# Nanobody substitutions against a bacterial MarR-type protein

A tryptophan on a β-strand marks the binding site of this target, a bacterial HTH marR-type domain-containing protein. Beside it runs a helix bearing both hydrophobic and polar side chains.

Target sequence: MKALNIGIMPREQFQRRALLIASGKLKPKRDEPKIWFGSIKSLSQVLSEQNMLLLKLICEHQPETLMELAELSGRHRGNLSRTLKTMERYGIVELKRQRHTIKPIAKASQFTIHYDIHCA

Starting nanobody (VHH) sequence: EVQLVESGGGVVQPGGSLRLSCAASGFTISDYIMYWYRQAAGIERELIAAILTSGSTYYVDSVKGRFTISRDNSENTMYLQMNSLRAEDTGLYYCARSRFSPGAYSYDGLVGSWGQGTLVTVSS

All structures and outcomes are computed, and none has been checked by experiment. Numbering is sequential along each chain and follows no antibody scheme.

Initially, the binder's CDR1, CDR2 and framework residue L47 meet the target helix between R11 and S23. CDR3 touches that helix and also reaches target K34, W36 and Y90. Each candidate is compared with the parent sequence, the best design up to that point.

## 1. T53→Q, A104→F, S106→W

Binder T53 hydrogen-bonds to target R11 and Q15, A104 rests against target Y90, and S106 bonds to the backbone of target K34. The predicted effect on binding is negative, and the parent sequence stays. No reliable pose emerges, so crowding by the new aromatic rings is only a possible cause.

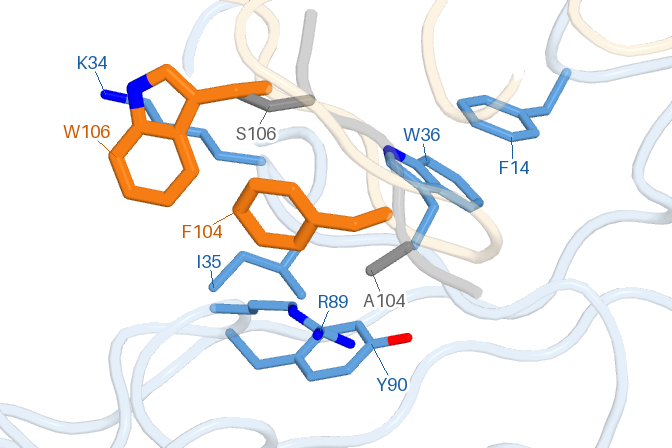
A104→F and S106→W near target K34, W36 and Y90, with old side chains gray, new ones orange and target residues blue. Here and below, any dashes link polar atoms that lie close in one sampled model; some don't hold up in repeat predictions, and the text doesn't count them.

## 2. S98→E, Y107→L

Binder S98 has no stable contact, while Y107 lies against target F14, R17, A18, I21 and W36 and hydrogen-bonds to R17. Computed affinity stands above that of the parent sequence, and both substitutions are kept.

E98 forms a salt bridge with target R11. L107 gives up R17 but retains the hydrophobic contacts and pairs its backbone with that of target K34. Elsewhere, binder Y58 gains a hydrogen bond to target S23, and T53 loses its backbone bond to target Q15. Charge complementarity and backbone pairing may both contribute.

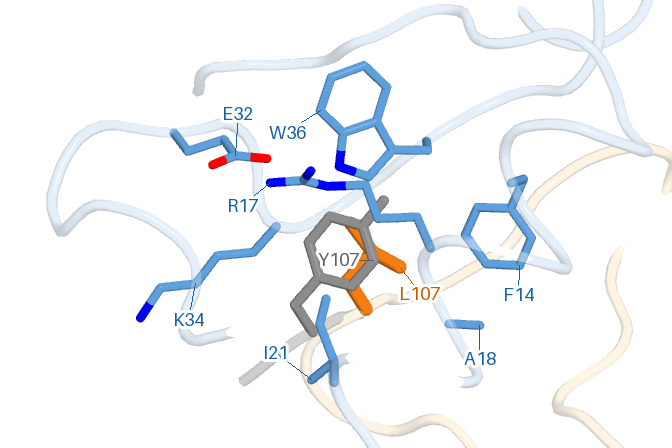
Y107→L among target F14, A18, I21, K34 and W36.

## 3. D31→N, G103→V

Binder D31 makes a backbone hydrogen bond to target R11, and G103 grazes target W36, F37, G38 and S42. Adding these substitutions is expected to weaken binding, so neither is kept. The candidate's placement is uncertain, but valine may deny the loop the close approach or backbone angles that glycine allows.

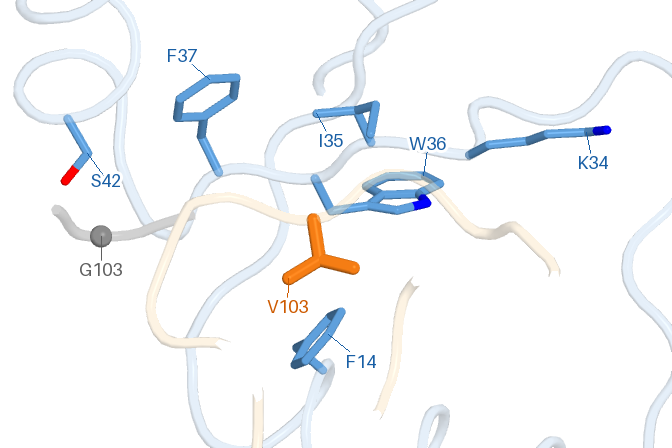
G103→V overlaid on the parent's pose, near target W36, F37 and S42.

## 4. T53→L, D108→W, L110→Y

Binder T53 hydrogen-bonds to target Q15, D108 forms a salt bridge with target K34, and L110 covers target A18, I21 and A22. According to the prediction, the candidate is far worse at holding the target, and it is discarded. Its contacts are unresolved. Lost polar partners and large rings crowding the interface are both plausible causes.

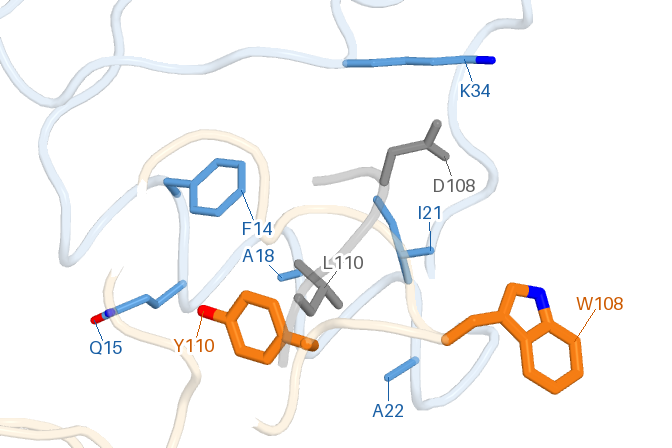
L110→Y and D108→W beside target A18, I21, A22 and K34.

## 5. D31→S, Y105→H, D108→N

Binder D31 bonds to target R11, and D108 pairs with target K34. Y105 touches target R11 and F14 and shares a backbone hydrogen bond with W36. The modelled effect on binding is negative, leaving the parent sequence in place.

S31 preserves the R11 bond. H105 touches target F14 and W36 without the backbone pairing, and N108 lets go of K34. Binder L110 also loses target I21. A loosened CDR3 probably outweighs a new hydrogen bond from binder S54 to target E12.

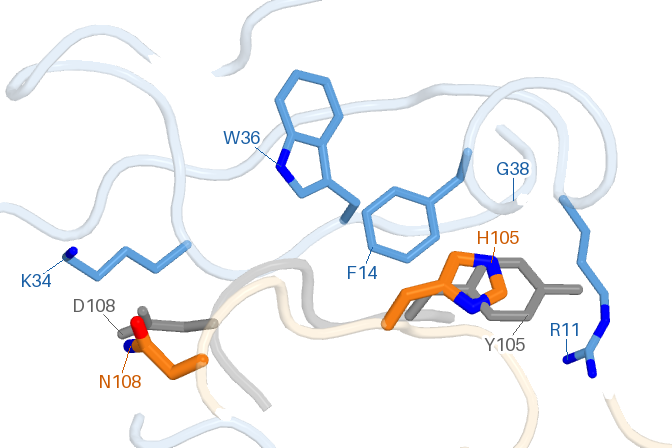
Y105→H and D108→N near target F14, K34 and W36.

## 6. Y58→Q, E98→S, S101→E

Binder Y58 lies on target L19 and S23, E98 pairs with target R11, and S101 hydrogen-bonds to target Y90. Predicted affinity falls below that of the parent sequence, which is retained. No dependable structure results. Serine cannot maintain the R11 salt bridge, although the other substitutions may share the cost.

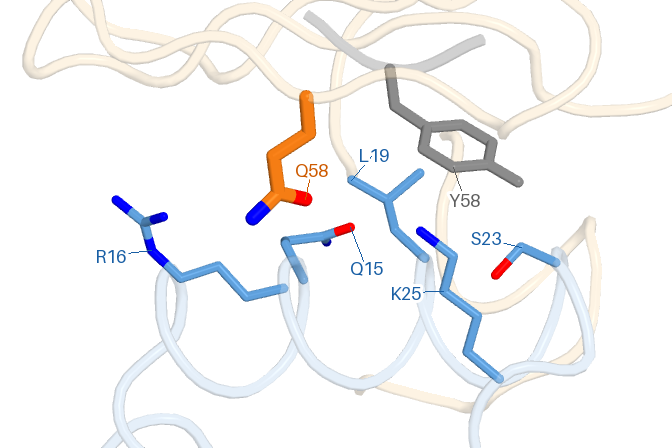
Y58→Q beside target L19 and S23.

## 7. Y58→W, Y105→R, S106→R

Binder Y58 contacts target L19 and S23, Y105 meets target R11, F14 and W36, and S106 skims target F14, K34 and I35. These substitutions are expected to make binding weaker and are dropped. The pose is uncertain, though arginine at 105 could be repelled by target R11.

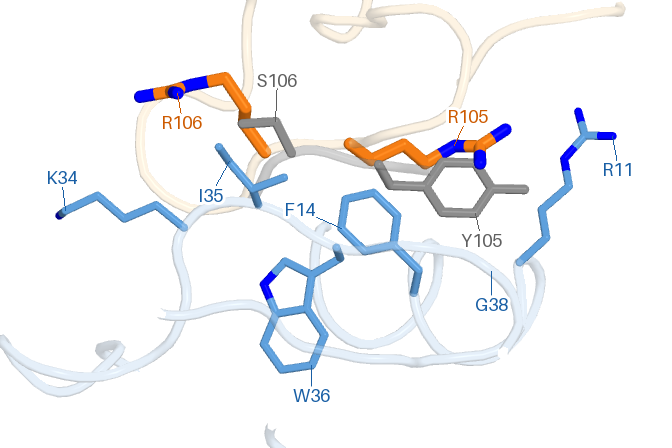
Y105→R and S106→R near target R11, F14, K34 and W36.

## 8. Y32→R, L52→I

Binder Y32 only brushes target R11, while L52 sits against target R16 and L19. In the prediction, the binder becomes worse at holding the target, so the parent sequence stands. New contacts cannot be assigned. Positive charge near R11 or a poorer fit of β-branched isoleucine could be responsible.

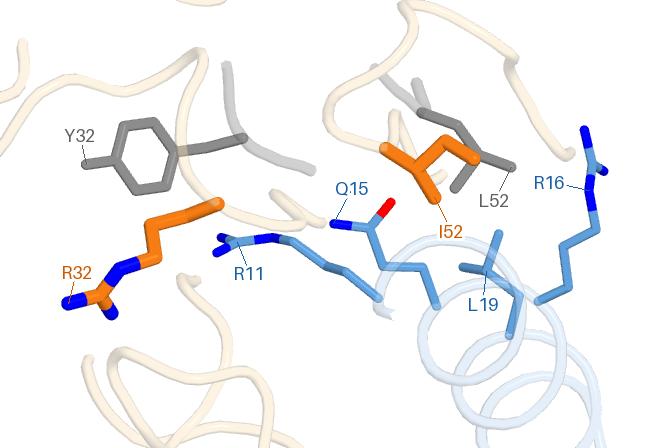
L52→I and Y32→R near target R11, R16 and L19.

## 9. I33→A, A104→V, Y105→G

Binder I33 touches target Q15, and A104 touches target F37 and Y90. Y105 rests on target R11 and F14 while its backbone pairs with W36. The computed effect on binding is positive, and all three substitutions carry forward.

A33 still meets Q15, V104 keeps Y90, and G105 preserves the W36 bond, suggesting that the backbone matters more than the ring at 105. CDR2 contacts also shift: binder T53, S54 and S56 gain hydrogen bonds to target Q15, E12 and R16, respectively, while Y58 leaves target S23. No single substitution can be credited.

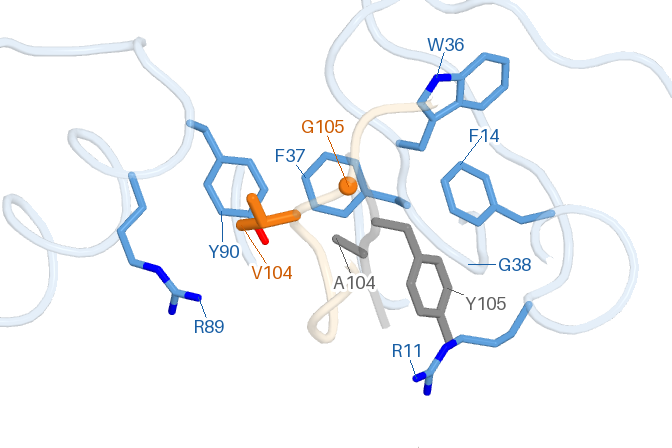
Y105→G and A104→V near target F14, W36, F37 and Y90.

## 10. T53→Q, S56→W, E98→Y

Binder T53 and E98 hydrogen-bond to target Q15, E98 also pairs with target R11, and S56 bonds to target R16. Modelled affinity stands below that of the parent sequence, and the candidate is set aside.

Q53 now leans on target R11 and W56 on R16, while Y98 scarcely reaches F14 and Q15. Simple packing seems a poor replacement for the hydrogen bonds and salt bridge along this polar stretch of helix.

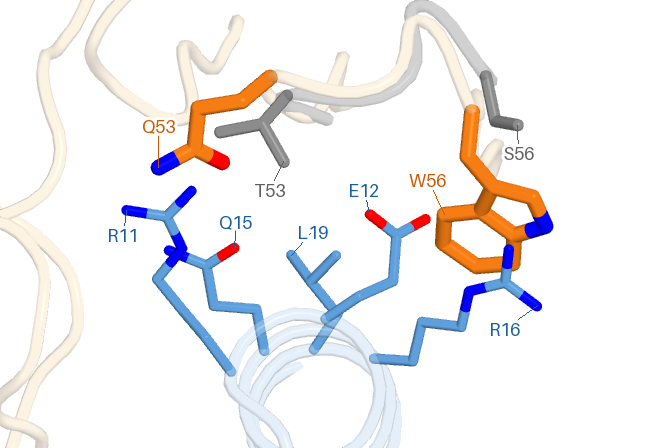
T53→Q and S56→W beside target R11, Q15 and R16.

## 11. S101→D, P102→S, S106→R

All three binder residues make only glancing contact: S101 with target R89, P102 with Y90, and S106 with F14 and K34. Adding the substitutions is predicted to tighten binding, and they join the parent sequence.

D101 settles against target R89, a plausible charge match, while S102 and R106 remain peripheral. Binder G103 gains a backbone pairing with target G38, and V104 reaches target F37, although D108 loses its salt bridge to target K34. Removing proline may help the loop follow the strand, but its effect is not isolated.

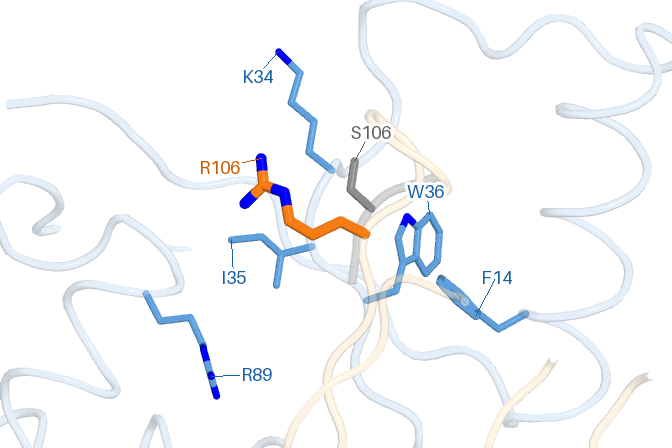
S106→R near target F14, K34, I35 and R89.

## 12. A33→Q, V104→A, L110→V

Binder A33 touches target Q15, V104 meets target F37 and Y90, and L110 covers target A18, I21 and A22. According to the prediction, these substitutions make the binder better at holding the target, and they are adopted.

Q33 adds a hydrogen bond to the backbone of target Q15, while A104 and V110 keep the same partners with less bulk. Binder L47 regains target S23, but binder Y35 and L52 lose target L19, and T53 loses its backbone bond to Q15. The gain may reflect the new bond, an easier fit, or both.

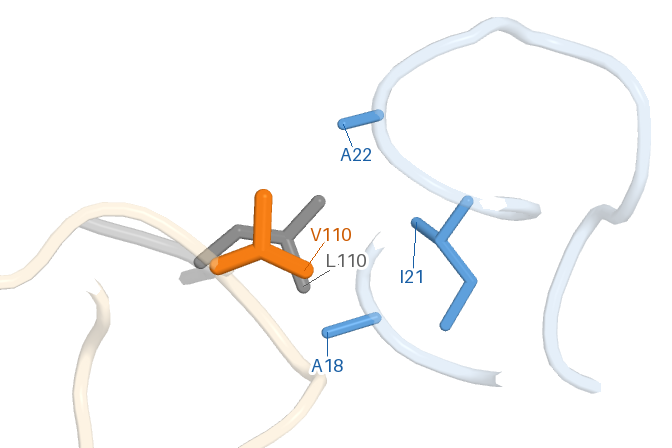
L110→V against target A18, I21 and A22.

## 13. T53→Q, Y58→L, E98→R

Binder T53 bonds to target Q15, Y58 rests on target L19 and S23, and E98 engages target R11 and Q15. The predicted effect on binding is strongly negative, and the parent sequence is unchanged. No trustworthy pose is available, but reversing the charge opposite R11 is a likely contributor.

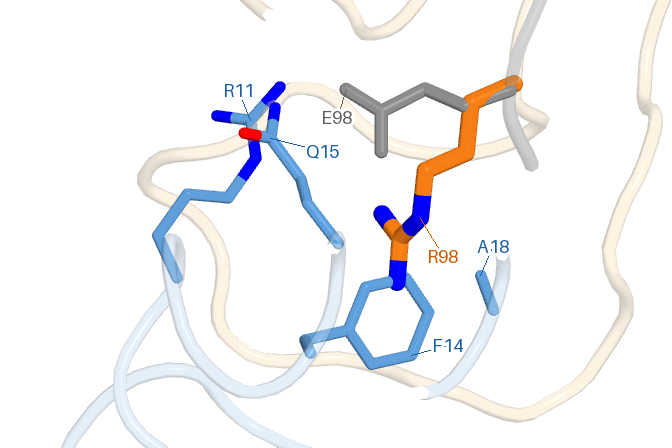
E98→R overlaid on the parent's pose, near target R11, F14 and Q15.

## 14. Q33→T, Y58→D, V110→D

Binder Q33 bonds to the backbone of target Q15, Y58 contacts target L19 and S23, and V110 covers target A18, I21 and A22. Computed affinity stands far below that of the parent sequence, so nothing carries forward.

T33 hydrogen-bonds to Q15, D58 retains only L19, and D110 makes no lasting contact. Carboxylates are costly to strip of water and probably suit this largely nonpolar end of the helix poorly.

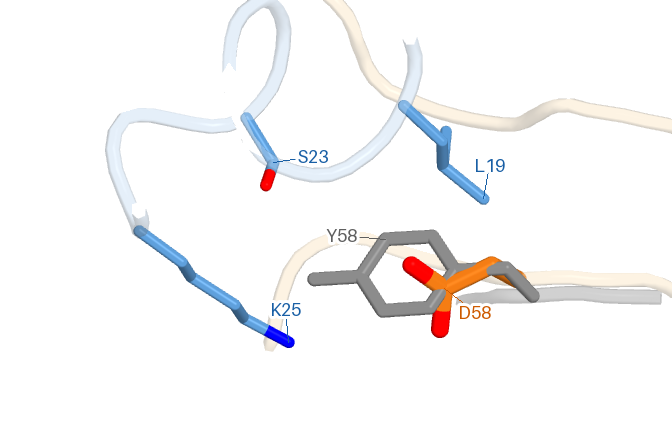
Y58→D near target L19, S23 and K25.

## 15. A50→M, L107→W, V110→W

Binder A50 grazes target L19. L107 nestles among target F14, R17, A18, I21 and W36, and V110 adjoins target A18, I21 and A22. Adding these substitutions is expected to make binding much weaker, and they are rejected. The binder cannot be placed reliably, but three larger side chains may overfill the interface.

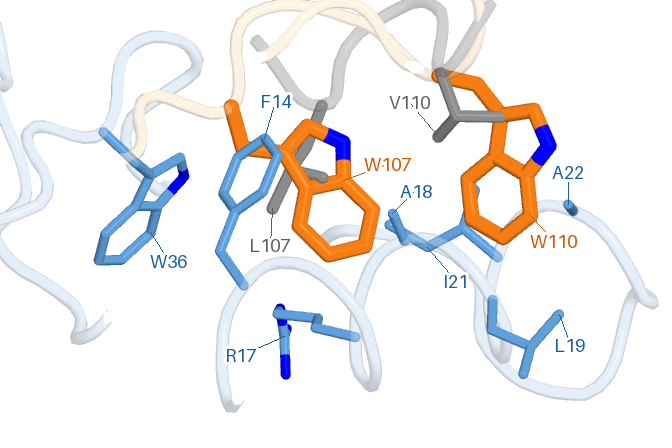
L107→W and V110→W overlaid on the parent's pose, near target F14, A18, I21 and W36.

## Final design and target preferences

Candidate 12 is the best design, with predicted binding far better than at the start and a moderately confident interface. It carries I33→Q, S98→E, S101→D, P102→S, Y105→G, S106→R, Y107→L and L110→V.

Final sequence: EVQLVESGGGVVQPGGSLRLSCAASGFTISDYQMYWYRQAAGIERELIAAILTSGSTYYVDSVKGRFTISRDNSENTMYLQMNSLRAEDTGLYYCARERFDSGAGRLDGVVGSWGQGTLVTVSS

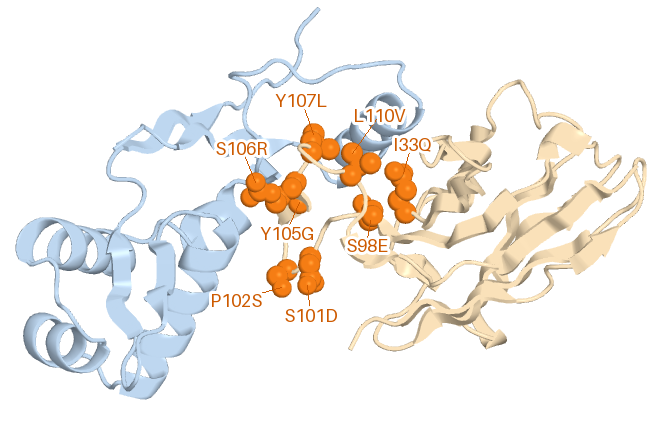
The final complex, with the target pale blue, the binder pale orange and side chains that differ from the start as orange spheres.

The predictions favor a CDR3 whose backbone pairs along the target strand, with binder G103, G105 and L107 bonding to target G38, W36 and K34. Small residues suit 103 to 105. Medium-sized aliphatic side chains at 107 and 110 cover the hydrophobic surface of target F14, A18, I21, A22 and W36, while binder L47 and Y58 cover the end of the helix. The helix's polar stretch favors glutamate at binder 98, opposite target R11, and hydrogen-bonding Q33 and T53 around target Q15.

Because every candidate combines substitutions, these preferences remain inferences. The predictions argue against positive charge near target R11, aspartate at binder 58 or 110, large aromatics at 104, 108 or 110, and replacing T53 or Y58.